# Antibody substitutions against a bacterial heme-binding protein

Target, a bacterial heme-binding protein: MKNLTLITAQELLARGVDLMRHYPGKAACFSVCDQYGFLISFWRMDDAPVRSIQLAQQKAYTCARIGSGTDAFLARLRREDIPIAYFCDPLLTALPGGAVLHGGQGNVIGGVGVSGLAPDEDQAIANKLAGSISGSGIEQT

Starting antibody Fv, numbered sequentially along each chain: VH: QVQLVQSGAEVKKPGSSVKVSCKASGGTFISDVTHWVRQAPGQGLEWIGRINTLFDSTNYNQKFKGRATITADKSTSTAYMELSSLRSEDTAVYYCARPGFLRTGTLDYWGQGTLVTVSS VL: QIQLTQSPSSLSASVGDRVTITCSASSSIFITYWYQQKPGKAPKAWIYYTDLLESGVPSRFSGSGSGTDYTLTISSLQPEDFATYYCQQENFFPLTFGGGTKVEIK

Predicted structure:
């Protein structure tokens, strides 16, 4: 089973910043973590909101630990009427903007988090990043 | 005004090797990734592989693994693709292509192409 | 590997026509790229991440799709649009291209 590499994480972060060209005048933070939720790499655009620094990391973390996008996690908490605090993990967030990174066999290999735009916009970028990983991320020479 | 300039056309015999160069010049908004793509006469595009010079990593299309070698020289901004054990079906135009700054999979800049003809 | 099948392989159309080119993947992918190639020239990046136009690409071009089915559409064909168009995927190695669609003047 291949682990998510630094090279792949850096490529994902670069793609995230490139996609921000569609949000002129806006800035965001981008975070990639491994399958355990440990940070691999993080980029902060100039002038990204300070709250986004931690939130991007928590969104990535949540995806790795819960195994679903943070939008799906939010929907689950609402459907089941379960406060997030019951998970006993203060690093979790249900704010949309996180997506799971999958390996070639569908297994969780990490998470990506985006923070700095509206929650649905953060989530859309995270989904595009996660959808691009197979071509750049799981095979090595 | 990034330009990718490739080495000139080559005529090769079956069983030999060819090495195509690709030099980048004229701009600062270009990625550390160089892709190699070929196009046989009248045919479509076929990806050979890529190199990421920031991490010195390569990825190859399995069809060419064992025959293709992609390298780069950072000091001259030049990438190389060598294909060994040439066959007549390797006759094609070979392109280098590089993503723009902050991109990895979008082939924004293309070299002019290098015709490699394999014939006896 | 993911095979991309473009349809049609060629088409003839008049200036002003609406043209639609399809790209079908052998299994689900998430994004596509499109390239325009004129005879004797290298391909040019045209559409990226399925639906985003490269700089300088006219607004008459659009891209869409999901899963296995993706399209490039030209709303009103212009003389400079006669070329071959290729789709490409990078979701799974190796990177693969469609077979191309040649757009010719009628």
């Amino acid at each position: 089973m291949k682990n998510l590499t630094l090279i792949t994480a850096q490529e994902l972060l670069a793609r995230g910043v490139d996609l921000m060209r569609h949000y002129p005048g806006k800035a965001a933070c981008f975070s990639v973590c491994d399958q355990y939720g440990f940070l691999i790499s993080f980029w902060r655009m100039d002038d990204a909101p300070v709250r986004s620094i931690q939130l991007a990391q928590q969104k990535a973390y949540t995806c790795a630990r819960i195994g679903s996008g943070t939008d799906a996690f939010l929907a689950r908490l609402r459907r089941e009427d379960i406060p997030i605090a019951y998970f006993c993990d203060p690093l979790l967030t249900a704010l949309p903007g996180g997506a799971v990174l999958h390996g070639g066999q569908g297994n969780v290999i990490g998470g990506v988090g985006v923070s700095g735009l509206a929650p649905d916009e953060d989530q859309a970028i995270a989904n595009k990043l996660a959808g691009s990983i197979s071509g750049s991320g799981i095979e090595q020479t | 005004q990034v330009q990718l300039v490739q080495s000139g056309a080559e005529v090769k015999k079956p069983g030999s090797s060819v090495k195509v160069s690709c030099k980048a010049s004229g701009g600062t908004f270009i990625s550390d990734v160089t892709h190699w793509v070929r196009q046989a006469p009248g045919q479509g595009l076929e990806w050979i592989g890529r190199i990421n010079t920031l991490f010195d990593s390569t990825n190859y299309n399995q069809k060419f693994k064992g025959r293709a070698t992609i390298t780069a020289d950072k000091s001259t901004s030049t990438a190389y693709m060598e294909l060994s054990s040439l066959r007549s079906e390797d006759t094609a135009v070979y392109y280098c292509a590089r993503p723009g700054f902050l991109r990895t999979g979008t082939l924004d800049y293309w070299g002019q192409g290098t015709l490699v003809t394999v014939s006896s | 590997q993911i095979q991309l099948t473009q349809s049609p392989s060629s088409l003839s159309a008049s200036v002003g026509d609406r043209v639609t080119i399809t790209c079908s993947a052998s299994s689900s992918i998430f994004i596509t790229y499109w390239y325009q190639q004129k005879p004797g020239k290298a391909p040019k990046a045209w559409i990226y991440y399925t639906d985003l136009l490269e700089s300088g690409v006219p607004s008459r071009f659009s891209g869409s799709g999901s899963g296995t089915d993706y399209t490039l559409t030209i709303s009103s064909l212009q003389p400079e649009d006669f070329a071959t168009y290729y789709c490409q995927q990078e979701n799974f190695f190796p990177l693969t291209f469609g077979g191309g669609t040649k757009v010719e003047i009628k």

Every structure and every verdict on binding here is computed rather than measured.

## Candidate 1

Heavy-chain Asn52 hydrogen-bonds to target Glu11, Ser57 grazes target Ile7, and Leu102 rests against target Ala14, Val17 and Trp43. What follows from changing asparagine 52 to serine, serine 57 to glutamine and leucine 102 to tyrosine?

Prediction: Modelled affinity falls, and no reliable pose emerges. Serine may be too short or tyrosine too bulky. The starting design remains the incumbent.

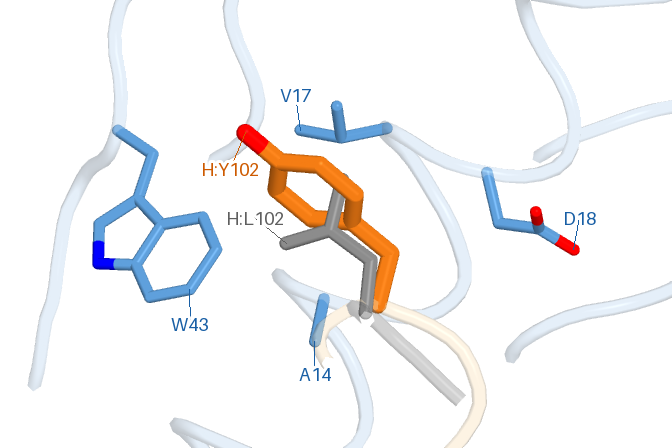
Heavy-chain leucine 102 (gray) to tyrosine (orange), with target Ala14, Val17, Asp18 and Trp43 (blue). Each close-up shows one of several predicted models, with close polar atoms joined by dashes; the text follows the consensus of the predictions, so the two can differ.

## Candidate 2

Light-chain Tyr49 lies against target Leu19. Does changing tyrosine 49 to isoleucine suit this nonpolar neighbour?

Prediction: This is a poorer predicted binder, uncertainly placed. Isoleucine may lack the ring's reach.

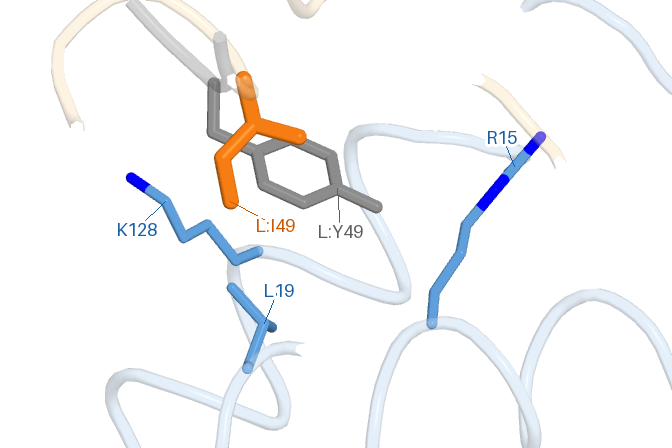
Light-chain tyrosine 49 to isoleucine, with target Arg15, Leu19 and Lys128.

## Candidate 3

Light-chain Glu90 forms a salt bridge with target Arg15. What about glutamate 90 to aspartate?

Prediction: The substitution is predicted to be deleterious, with contacts unresolved. The shorter side chain probably holds its charge too far away.

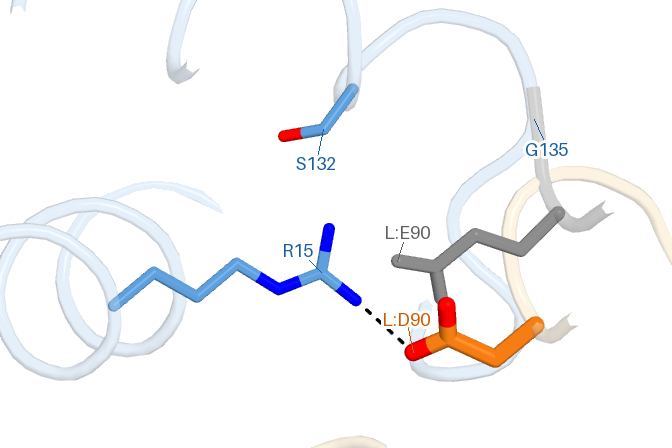
Light-chain glutamate 90 to aspartate, with target Arg15, Ser132 and Gly135.

## Candidate 4

Heavy-chain Phe55 meets target Ile7 and Gln10, while Thr104 touches target Glu11 and hydrogen-bonds to Arg15. Light-chain Phe92 brushes target Ser134 and Gly135. How do phenylalanine 55 to isoleucine, threonine 104 to lysine and phenylalanine 92 to asparagine fare together?

Prediction: Computed affinity drops, and the pose is doubtful. Repulsion between lysine and target Arg15 is one possible cause.

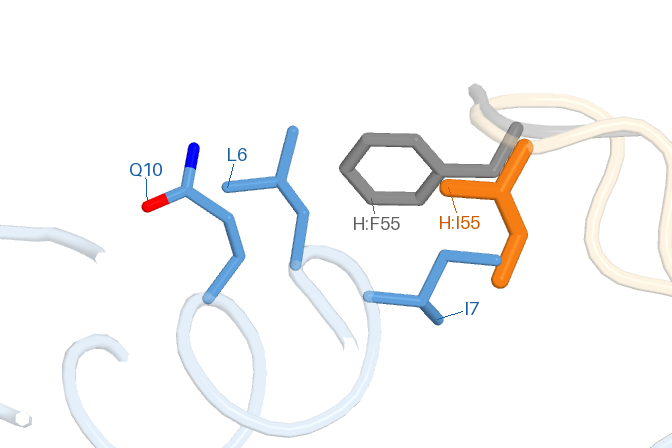
Heavy-chain phenylalanine 55 to isoleucine, overlaid on the incumbent's pose, with target Leu6, Ile7 and Gln10.

## Candidate 5

Light-chain Ile31 contacts target Ser132, Asn91 hydrogen-bonds to the target backbone at Gly131 and Gly135, and Phe92 skims target Ser134 and Gly135. What comes of isoleucine 31 to glutamine, asparagine 91 to glutamine and phenylalanine 92 to lysine?

Prediction: The set is predicted to be deleterious. No dependable structure explains why, though losing nonpolar surface could contribute.

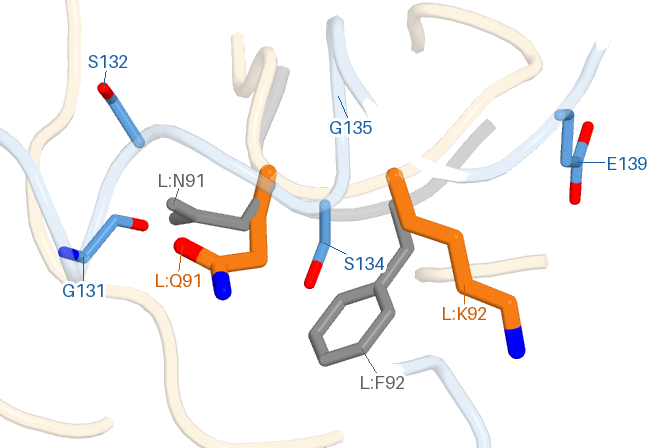
Light-chain asparagine 91 to glutamine and phenylalanine 92 to lysine, overlaid on the incumbent's pose, with target Gly131, Ser134 and Gly135.

## Candidate 6

Light-chain Leu52 leans on target His22. What does leucine 52 to valine do?

Prediction: Expected affinity falls, with no clear placement. Valine may be too short to reach the histidine ring.

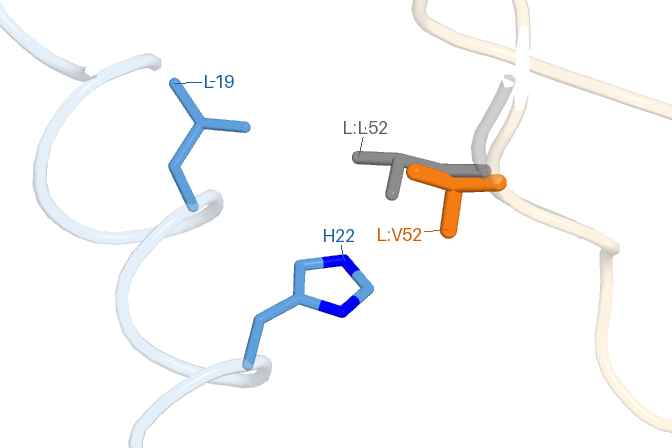
Light-chain leucine 52 to valine, overlaid on the incumbent's pose, with target Leu19 and His22.

## Candidate 7

Heavy-chain Leu102 covers target Ala14, Val17 and Trp43. Light-chain Tyr48, a framework residue, hydrogen-bonds to target His22, which light-chain Leu52 also touches. What about leucine 102 to isoleucine, tyrosine 48 to phenylalanine and leucine 52 to tyrosine?

Prediction: A poorer predicted binder results, its geometry unsettled. The missing hydroxyl or either reshaped side chain could be responsible.

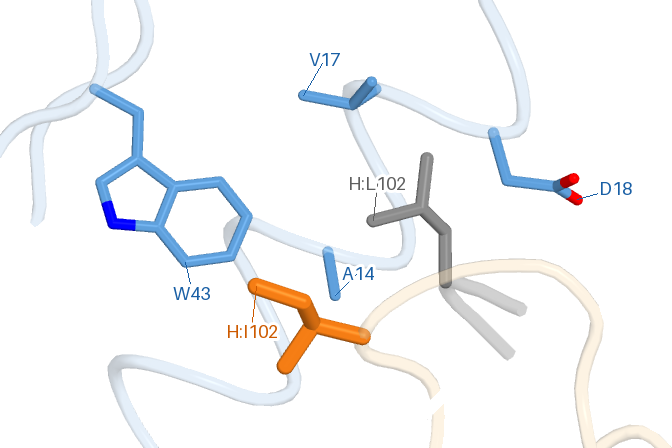
Heavy-chain leucine 102 to isoleucine, with target Ala14, Val17 and Trp43.

## Candidate 8

Light-chain Phe30 sits against target Gly131. Does enlarging phenylalanine 30 to tryptophan help?

Prediction: Modelled affinity declines. The pose is unreliable, but the larger ring may crowd the target's helix.

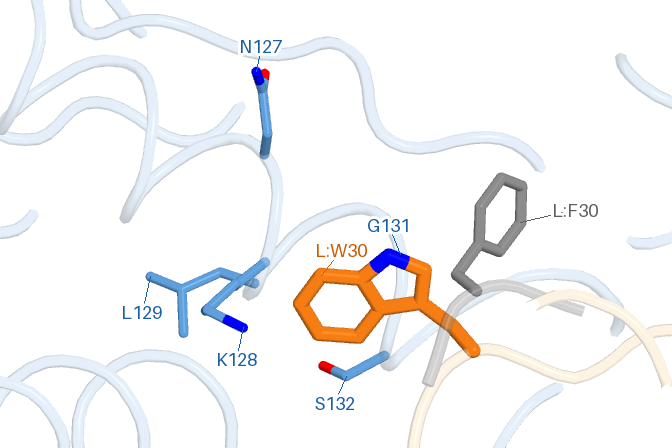
Light-chain phenylalanine 30 to tryptophan, with target Lys128, Gly131 and Ser132.

## Candidate 9

Heavy-chain Thr104 engages target Glu11 and Arg15, whereas heavy-chain Leu54 and light-chain Leu95 make no consistent contact. How do threonine 104 to serine, leucine 54 to isoleucine and leucine 95 to phenylalanine fare?

Prediction: Together they are predicted to be deleterious. No trustworthy pose emerges, and no single substitution can be blamed.

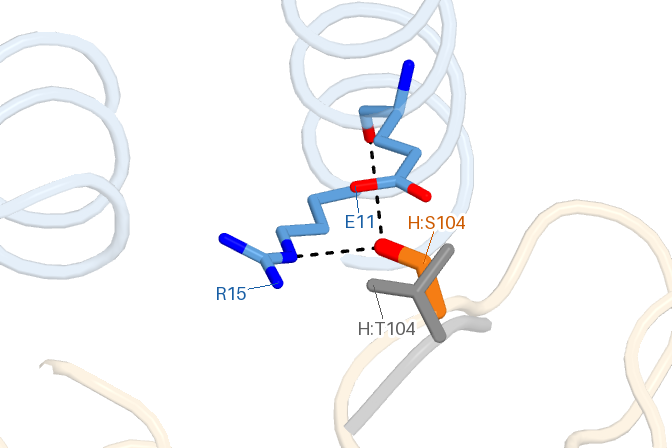
Heavy-chain threonine 104 to serine, with target Glu11 and Arg15.

## Candidate 10

Heavy-chain Thr58 touches target Thr141, and light-chain Tyr48 and Leu52 hold target His22. What follows from threonine 58 to arginine, tyrosine 48 to phenylalanine and leucine 52 to asparagine?

Prediction: Computed affinity falls and placement is uncertain, perhaps because both histidine contacts are disturbed. The starting design is still the incumbent.

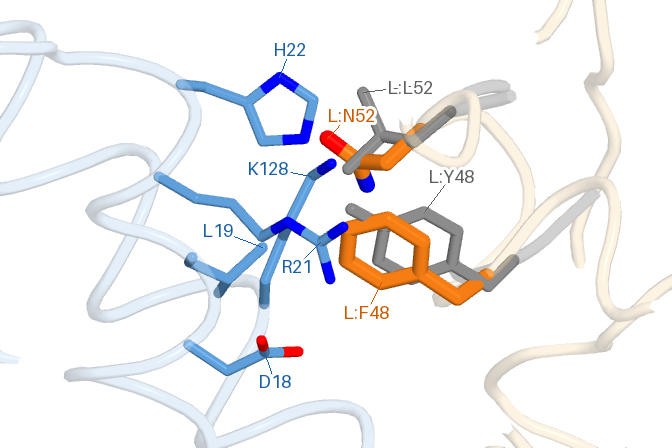
Light-chain tyrosine 48 to phenylalanine and leucine 52 to asparagine, with target Leu19 and His22.

## Candidate 11

Light-chain Pro94, in CDR-L3, has no lasting target contact. Does proline 94 to leucine matter?

Prediction: Modelled affinity rises sharply, making this the incumbent. Leucine finds no steady partner either, but the pose shifts. Light-chain Phe92 now meets target Ile109 and Ile133, and heavy-chain Thr104 hydrogen-bonds to target Glu11. Light-chain Asn91 loses its bonds to the target backbone, and light-chain Phe93 leaves target Ser136. Removing proline plausibly frees the loop to settle against nonpolar surface.

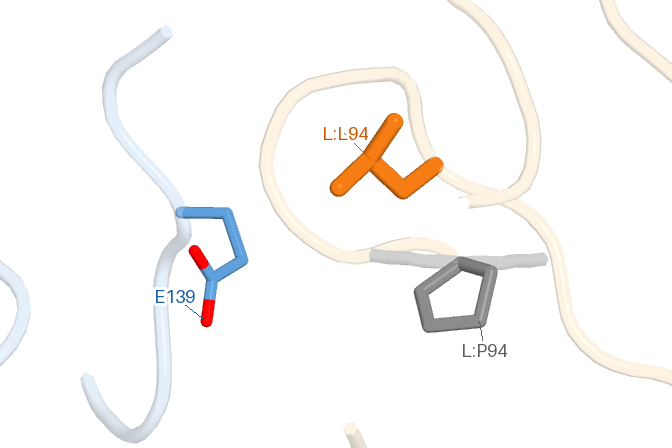
Light-chain proline 94 to leucine, with target Glu139.

## Candidate 12

Heavy-chain Val33 only grazes target Glu11. What does valine 33 to isoleucine bring?

Prediction: It is predicted to be beneficial and is carried forward. Its own contact stays marginal, but heavy-chain Thr104 switches its hydrogen bond to the backbone of target Glu11, and light-chain Phe93 reaches target Ile133. The benefit therefore seems indirect.

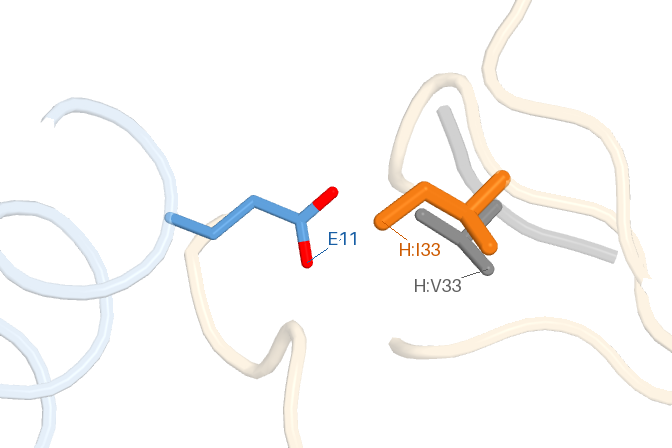
Heavy-chain valine 33 to isoleucine, with target Glu11.

## Candidate 13

Heavy-chain Ser57 brushes target Ile7. Light-chain Tyr48 bonds to target His22, and light-chain Leu94 now rests on target Gln140. What about serine 57 to lysine, tyrosine 48 to isoleucine and leucine 94 to isoleucine?

Prediction: This is a much poorer predicted binder. Lysine packs against target Ile7 and forms a salt bridge with Glu139, but light-chain Ile48 loses the histidine and Ile94 scarcely reaches the glutamine. Among other shifts, heavy-chain Leu102 leaves target Ala14, and heavy-chain Thr104 loses its backbone bond. These losses apparently outweigh the gains.

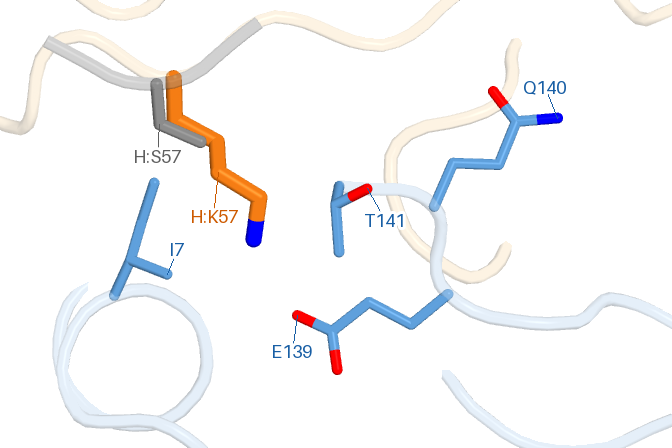
Heavy-chain serine 57 to lysine, with target Ile7 and Glu139.

## Candidate 14

Light-chain Ser28 has no regular partner, Phe30 touches target Gly131 and Ser134, and light-chain Asn91 contacts target Gly135, bonding to its backbone. How do serine 28 to tyrosine, phenylalanine 30 to lysine and asparagine 91 to tyrosine fare?

Prediction: Expected affinity rises, and all three join the incumbent. Tyr28 skims target Gly135 through Gly137, while Lys30 keeps the contact with target Gly131. Tyr91 lies against target Gly104 and Ser134, hydrogen-bonding to the Gly104 backbone. Its longer reach may help, though its contribution is not isolated.

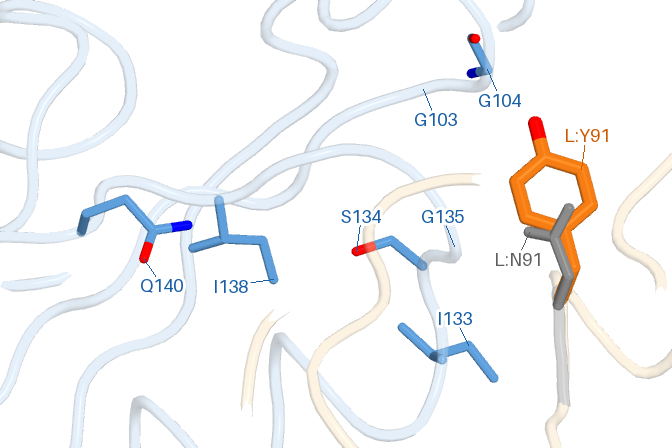
Light-chain asparagine 91 to tyrosine, with target Gly104, Ser134 and Gly135.

## Candidate 15

Heavy-chain Thr104 presses against target Glu11, hydrogen-bonding to its backbone and to target Arg15. What does threonine 104 to serine do alone?

Prediction: It is predicted to be neutral, so the incumbent keeps threonine. Serine bonds to both partners, suggesting that the methyl group is dispensable.

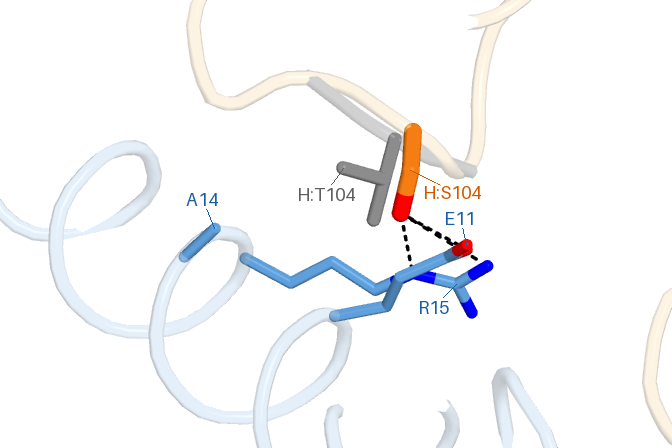
Heavy-chain threonine 104 to serine, with target Glu11, Ala14 and Arg15.

## Candidate 16

With heavy-chain Thr104 still bridging target Glu11 and Arg15, what about threonine 104 to isoleucine?

Prediction: Computed affinity falls steeply, leaving no credible pose. Isoleucine is bulkier and lacks the hydroxyl that this charged site probably needs.

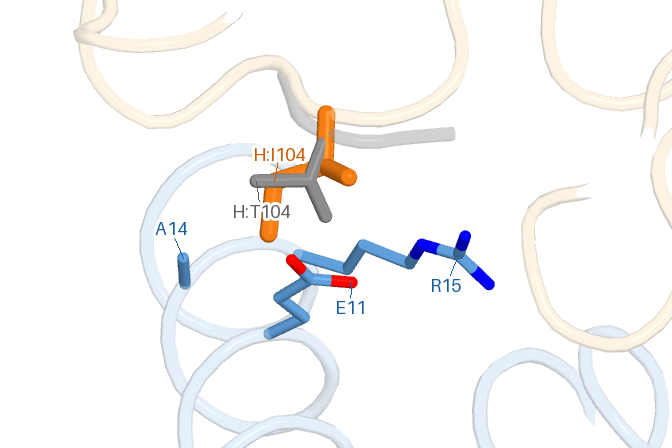
Heavy-chain threonine 104 to isoleucine, with target Glu11, Ala14 and Arg15.

## Candidate 17

Heavy-chain Ile33 grazes target Glu11, and light-chain Tyr28 skims target Gly135 through Gly137. Light-chain Phe92 nestles among target Thr8, Ile109, Ile133 and Ser134, sharing a backbone hydrogen bond with Ile133. What comes of isoleucine 33 to glutamine, tyrosine 28 to histidine and phenylalanine 92 to valine?

Prediction: The combination is predicted to be strongly deleterious, with contacts undetermined. Losing the phenyl ring is a plausible cause, but the other substitutions may contribute.

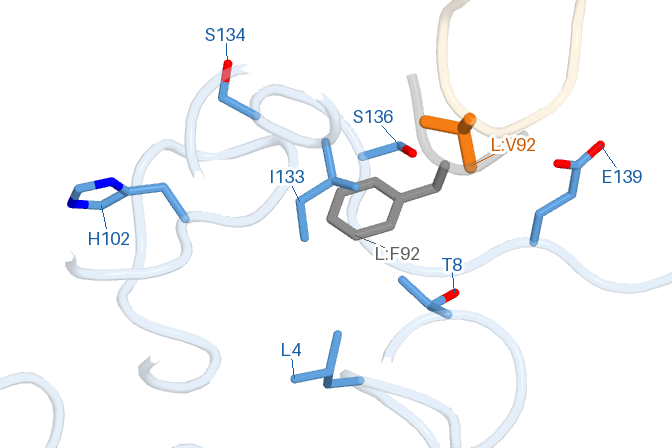
Light-chain phenylalanine 92 to valine, with target Thr8, Ile133 and Ser134.

## What the target wants

Candidate 14 is best overall and a far better predicted binder than the start. It carries heavy-chain Ile33 and light-chain Tyr28, Lys30, Tyr91 and Leu94.

Its sequence: VH: QVQLVQSGAEVKKPGSSVKVSCKASGGTFISDITHWVRQAPGQGLEWIGRINTLFDSTNYNQKFKGRATITADKSTSTAYMELSSLRSEDTAVYYCARPGFLRTGTLDYWGQGTLVTVSS VL: QIQLTQSPSSLSASVGDRVTITCSASSYIKITYWYQQKPGKAPKAWIYYTDLLESGVPSRFSGSGSGTDYTLTISSLQPEDFATYYCQQEYFFLLTFGGGTKVEIK

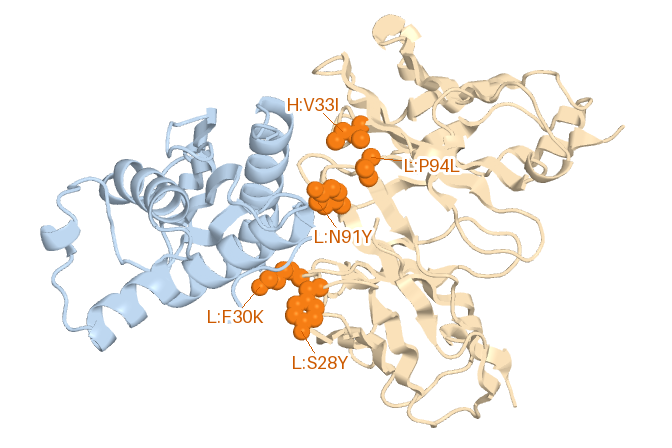
The final complex, with the target pale blue, the binder pale orange and side chains that differ from the start as orange spheres.

The predictions favor complementary charges: heavy-chain Arg50 and Arg103 opposite target Glu11 and Asp18, and light-chain Glu90 and Asp51 opposite target Arg15 and Lys128. They also favor a small hydroxyl-bearing residue at heavy-chain 104, with further hydrogen bonds from heavy-chain Asn52 and light-chain Tyr48 and Tyr91.

The preferred packing comes from leucines at heavy-chain 102 and light-chain 52, and aromatic rings at heavy-chain 55 and light-chain 49, 92 and 93. Light-chain Leu94 and heavy-chain Ile33 appear to help indirectly.

The predictions argue against shortening light-chain 49, 52 or 90, and against tryptophan at light-chain 30, proline at light-chain 94 or isoleucine at heavy-chain 104.